A binder for this site on ribosome-binding factor A from Geobacter sp. had to cover greasy side chains spread over helices, strands and loops, while also accommodating the charged groups and exposed backbone among them. Burying nonpolar surface generally helps a complex form, but polar groups stripped of water need new partners.

Target sequence: MVKRSDKVGEEIHKIISELLIKGLKDPRIGFLTITGVKMTPDLRQATVYFTVHGSDEDKKNSEAGLNSAKGYIRKEIGQALKMRFVPEVLFKYDTSLDYGQHIESILKEIGATDDGEQS

Starting binder sequence: QKMTIEDLAREMERLQREAIRKYEREVRENGEGLSASKIELEKLYLKQYFMSRYNYLKRKMEAQ

Structure prediction before any mutation:
């Protein structure tokens, strides 16, 4: 049986992913993807996990950009889900590799893991 | 014959389409029981990956 907090987390995951695709305007946000959202059972807090491809500086800049956009992100969540109260959003860097294995397999098969070629 | 920003955009779109087509094929062939929500999230991950990669590489090209 799927918990309500799990379903809300999936919806928040979709909302934030779509915002990143549209392009948050903060130039500090680099090459990052959202890997998951965990909700507390009381629906008061959403922990948004992300990974950044790049240097430690890229990671710091991306986290700063996400935190700066937090108000906007919460506004979009509230509007999309019509929630009576909007959960607090915390961003945490994802050190796990579990989420990406399937996607990395697809990227490898199409040759997308190279960042360029010389010829 | 340096890559332009337009060339980069075209290549990232091509790779994104290829990744999504491959994922959709795998879902058709092996995806019995997958929820529509999970499929949507994985496609969004692929779109995020290539859009984010494009923005990163574009900024590197512009900074040189």

The binder was a 64-residue miniprotein that met the target mainly through its second helix, with support from its first. Nothing was tested at the bench: all structures and changes in binding came from computation. Each design was made from, and compared with, the best so far, called the working design.

The first design changed Leu15 to Gln, and predicted affinity was about the same. From the first helix, leucine had rested against the target's Ile110 and Ala112, which the polar glutamine only grazed. Elsewhere, binder Arg53 gained a salt bridge to target Asp114, so the lost packing may have been minor or offset. Leucine stayed.

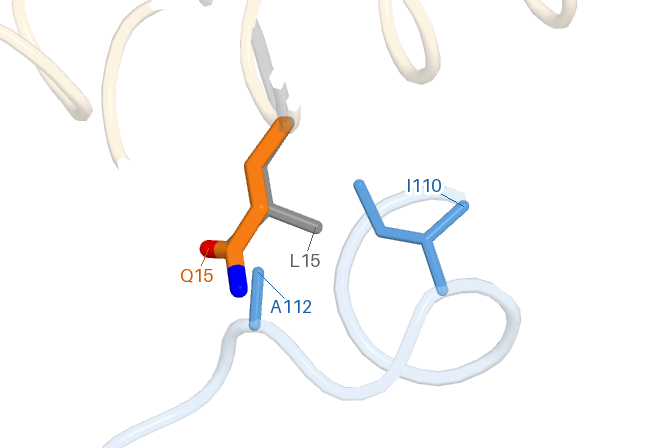
Leu15 to Gln beside target Ile110 and Ala112, with the old side chain in gray, the new in orange and target residues in blue. Only one of the repeated predictions is pictured each time, with dashes for its possible hydrogen bonds; the text counts only contacts that most of the models share.

Mutating Tyr49 to Phe, on the second helix, left predicted binding essentially unchanged. Phenylalanine preserved the ring's packing against target Phe31 and Leu107 and also touched Thr33. The hydroxyl therefore seemed dispensable in this setting, but tyrosine was retained.

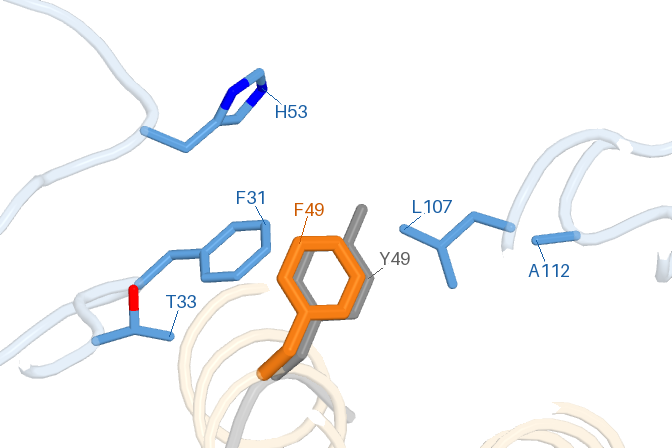
Tyr49 to Phe with target Phe31, Thr33, His53, Leu107 and Ala112.

Combining Glu18 to Leu, Leu44 to Met and Tyr45 to Asn gave a poorer predicted binder, which could not be placed reliably on the target. Glu18 had touched target Ile110, and Leu44 had lain along target Lys14, Ser17 and Glu18. Tyr45 had hydrogen-bonded to target Thr33 and packed against Tyr99 and Ile103, a span that asparagine was probably too short to cover, though no mutation could be blamed individually.

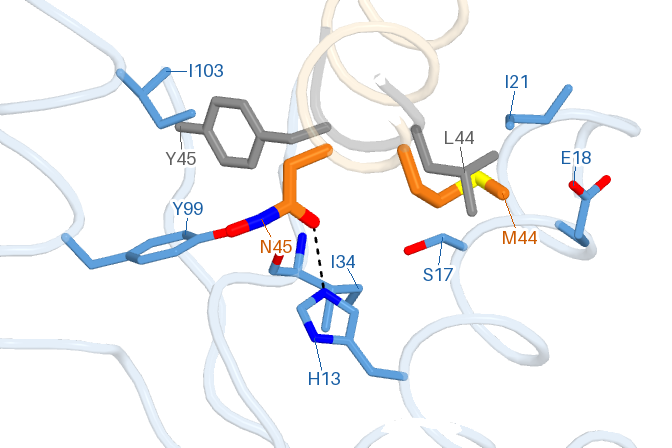
Tyr45 to Asn and Leu44 to Met near target Ser17, Glu18, Tyr99 and Ile103.

With Tyr49 to Phe, Arg53 to Asn and Arg59 to Lys, predicted affinity was lower and the binding geometry uncertain. Arg53 had leaned on target Phe31 and hydrogen-bonded to the backbone of Ala112, while Arg59 had bonded to the backbone of target Ile29. Since Phe49 alone had been tolerated, suspicion fell on the loss of one or both arginines, whose long, branched tips are well suited to reaching backbone carbonyls.

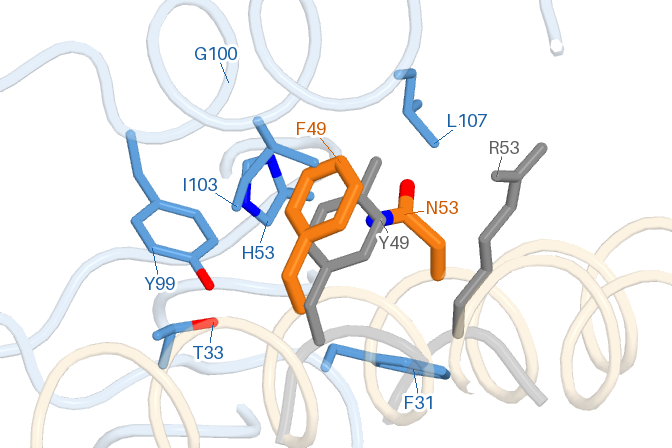
Tyr49 to Phe and Arg53 to Asn near target Phe31, Thr33 and Leu107.

Asn55 to Arg, on the second helix, made predicted binding far stronger. Asparagine had found no lasting partner, whereas arginine hydrogen-bonded to the backbone of target Leu20, Ile21 and Lys22. These residues end a helix, where carbonyl oxygens typically lack partners within the helix and welcome a positive donor, so arginine probably acted as a cap. This became the working design.

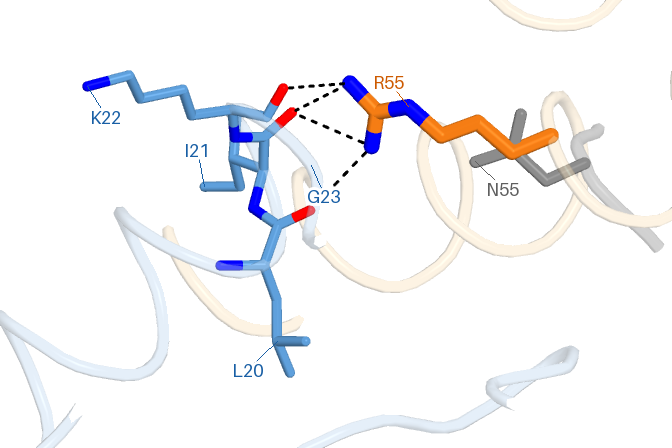
Asn55 to Arg beside target Leu20, Ile21, Lys22 and Gly23.

Changing Ser37 to Asn made no appreciable difference to predicted affinity. Serine, early in the second helix, had hydrogen-bonded to target Glu10, and asparagine kept that bond while also reaching Lys14. An added bond to an exposed, charged side chain may do little more than replace one to water. Serine remained.

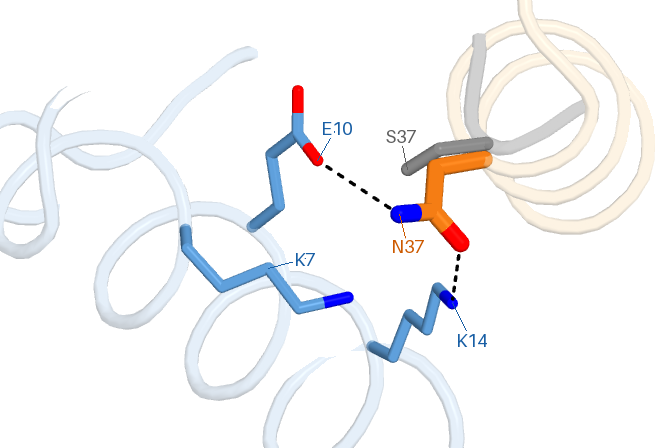
Ser37 to Asn with target Lys7, Glu10 and Lys14.

Predicted binding was weaker when neighboring Lys38 was mutated to Glu. Lysine had only brushed target Tyr99, and glutamate made no persistent contact. So small a change in contacts did not explain the result, although the charge reversal might have acted at longer range. The mutation was dropped.

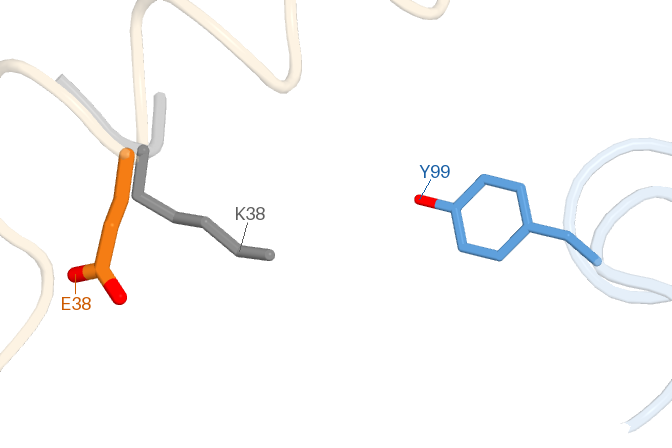
Lys38 to Glu near target Tyr99.

A design carrying Tyr45 to His, Ser52 to Tyr and Arg53 to Phe was a far poorer predicted binder, with no dependable model of its complex. Ser52 had hydrogen-bonded to the backbone of target Gly30 and Leu32, a close fit that tyrosine would probably crowd. Phenylalanine could not replace Arg53's polar links to target Ala112 and Asp114, and histidine offered less reach than Tyr45. Any of these could have contributed.

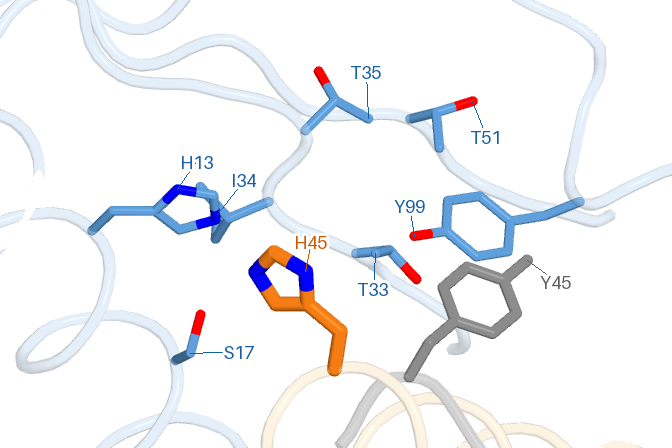
Tyr45 to His near target His13, Thr33, Ile34 and Tyr99.

Lys38 to Asp, Leu41 to Tyr and Tyr56 to Glu together gave much lower predicted affinity and left the binder's position unresolved. Leu41 had packed against target His13 and Lys14, where a larger ring might not fit. Tyr56 had covered target Gly30 and Phe31, an unpromising surface for a carboxylate. Position 38 had also turned acidic again, but these effects could not be separated.

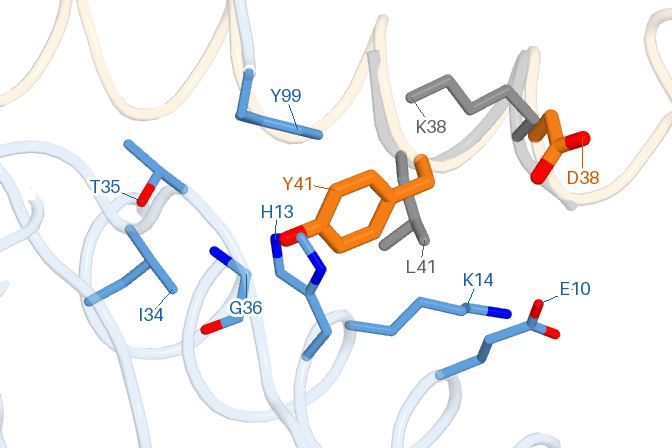
Leu41 to Tyr and Lys38 to Asp, overlaid on the working design's pose, near target His13, Lys14 and Tyr99.

For Glu18 to Pro, Tyr23 to His and Glu40 to Met, predicted binding was far weaker, and no trustworthy arrangement emerged. Proline may have disrupted the first helix where Glu18 had met target Ile110. Tyr23 had covered target His102, Ile103 and Ile106 with a larger ring than histidine's, and methionine removed the negative charge of Glu40 from beside target Lys14. Which mattered most remained unknown.

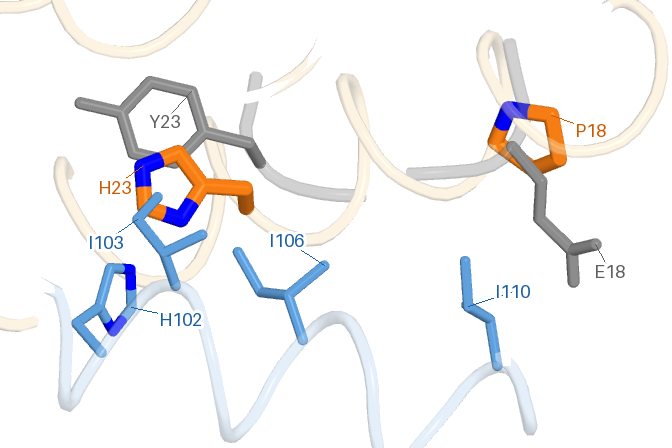
Tyr23 to His and Glu18 to Pro, overlaid on the working design's pose, near target His102, Ile103, Ile106 and Ile110.

Mutating Tyr45 to Met, Tyr49 to Val and Arg53 to Leu produced a much poorer predicted binder. Met45 touched target His13 and Tyr99 but lost the hydrogen bond to Thr33. Val49 touched target Phe31, Thr33 and Ile103, but no longer His53, Leu107 or Ala112. Leu53 stayed against target Phe31 without arginine's polar links, and the first helix also shed contacts. Nonpolar character alone apparently could not replace the shape and bonding of the original side chains.

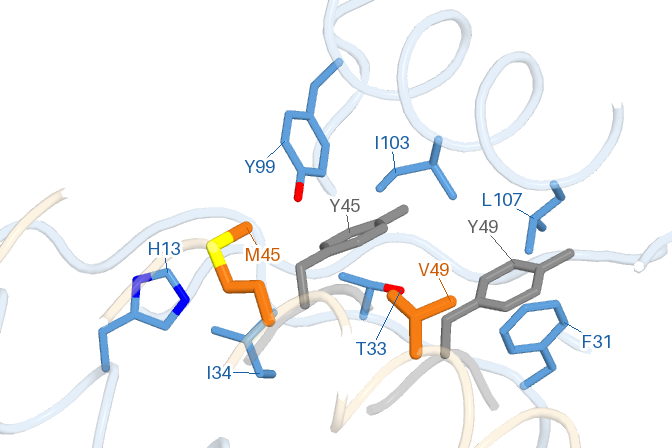
Tyr45 to Met and Tyr49 to Val with target His13, Phe31, Thr33, Tyr99, Ile103 and Leu107.

Tyr49 to Val by itself made predicted affinity far lower, with the complex too uncertain to interpret. In the working design, tyrosine lay against target Phe31, Thr33, His53 and Leu107 and bonded to the backbone of Ala112. Given the earlier tolerance of phenylalanine, the likely requirement was a broad ring, which short, branched valine could not supply.

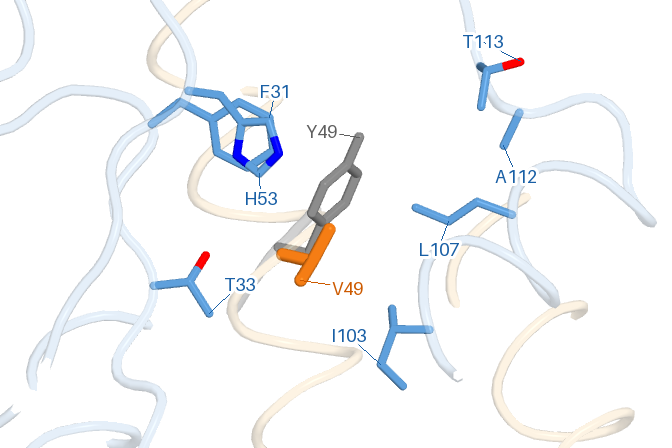
Tyr49 to Val with target Phe31, Thr33, His53, Leu107 and Ala112.

The combination of Leu46 to Ile, Gln48 to Thr and Met51 to Ala was a better predicted binder. Ile46 still packed against target Ile103, and Ala51 against Ile21. Thr48 gave up glutamine's hydrogen bonds to target Ser17 and the Ile34 backbone, settling against Leu20 and Thr33, while binder Tyr45 gained contact with target Gly100. Smaller side chains may have let the second helix seat more snugly, though no single mutation could be credited. All three entered the working design.

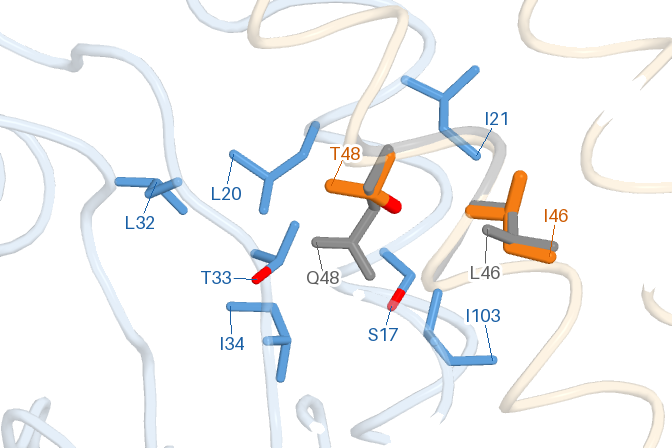
Gln48 to Thr and Leu46 to Ile with target Ser17, Leu20, Ile21, Thr33, Ile34 and Ile103.

Predicted binding became much weaker with Thr48 to Ile, Tyr49 to Met and Ala51 to Asn, and the binder found no convincing placement. Methionine removed the ring beside target Phe31 and Leu107. Isoleucine added bulk near target Leu20 and Thr33, and asparagine put a polar amide beside target Ile21. The ring's loss fitted the valine result, but was not isolated here.

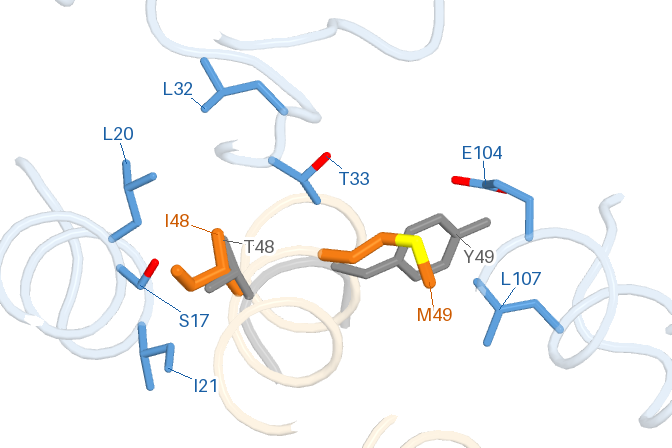
Tyr49 to Met and Thr48 to Ile, overlaid on the working design's pose, near target Leu20, Thr33 and Leu107.

Tyr45 to Gly, Arg55 to Lys and Arg59 to Lys gave far lower predicted affinity, without a credible bound structure. Glycine, which also tends to destabilize helices, removed a side chain that had bonded to target Thr33 and Glu104 and packed against Tyr99, Gly100 and Ile103. The lysines kept the charge but may have reproduced poorly the backbone bonds of Arg55 to target Leu20 and Ile21, and of Arg59 to target Pro27 and Ile29. The blame could not be apportioned.

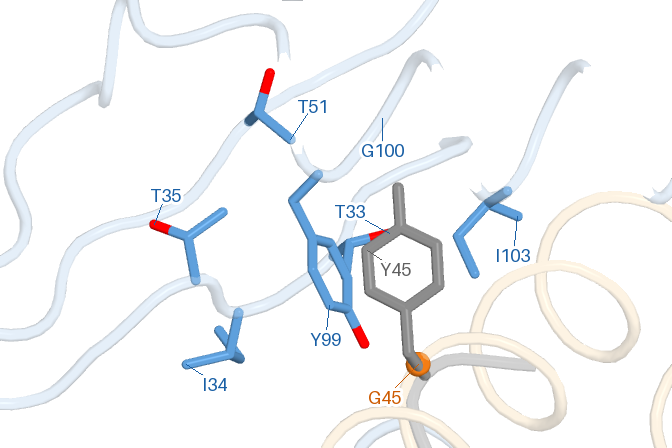
Tyr45 to Gly with target Thr33, Tyr99, Gly100 and Ile103.

Ser37 to Asn, made in the updated working design, again left predicted affinity about level. As before, asparagine kept serine's hydrogen bond to target Glu10 and added one to Lys14, with no evident benefit. Serine was kept.

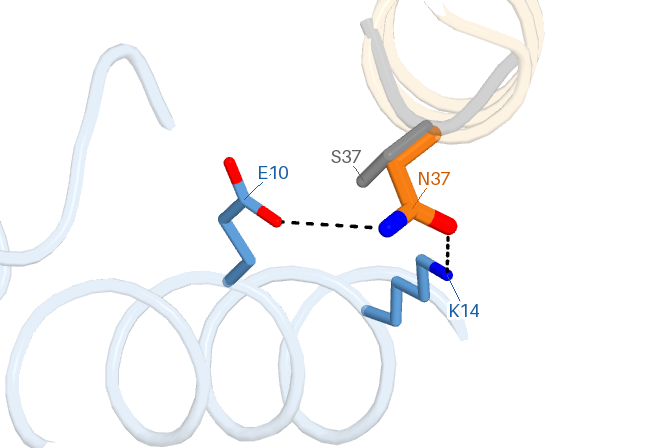
Ser37 to Asn beside target Glu10 and Lys14.

The best design overall carried Leu46 to Ile, Gln48 to Thr, Met51 to Ala and Asn55 to Arg. It was a far better predicted binder than the starting design, and its interface was modelled with confidence.

Final binder sequence: QKMTIEDLAREMERLQREAIRKYEREVRENGEGLSASKIELEKLYIKTYFASRYRYLKRKMEAQ

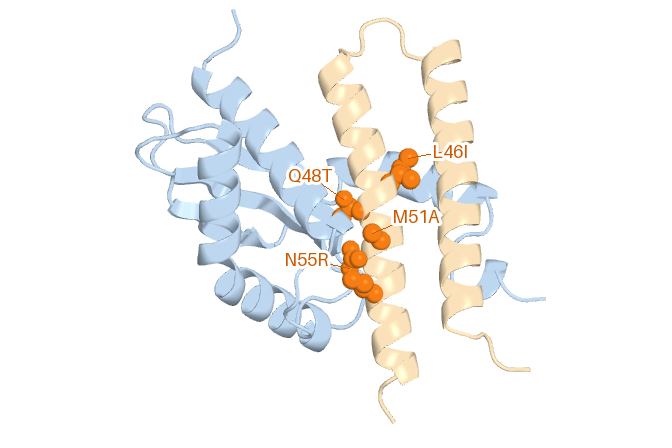
The whole final complex, with the target in pale blue, the binder in pale orange and side chains that differ from the start as orange spheres.

For this target, the predictions most clearly favored an aromatic ring at binder position 49, against target Phe31 and Leu107, and arginine at 55, reaching the backbone around target Leu20 and Ile21. They also favored Ile46, Thr48 and Ala51 as a set. Tyr45 across target Thr33, Tyr99 and Ile103, a small hydrogen-bonding Ser52, and Arg53 and Arg59 against the target's loops appeared worth preserving, as did the packing of Tyr23 and Tyr56, though all were changed only in combinations. Positions 15 and 37 tolerated the polar replacements tried. The predictions argued against a small aliphatic residue at 49, an acidic one at 38 and, less directly, crowding position 52 or exchanging the backbone-binding arginines for shorter or nonpolar side chains.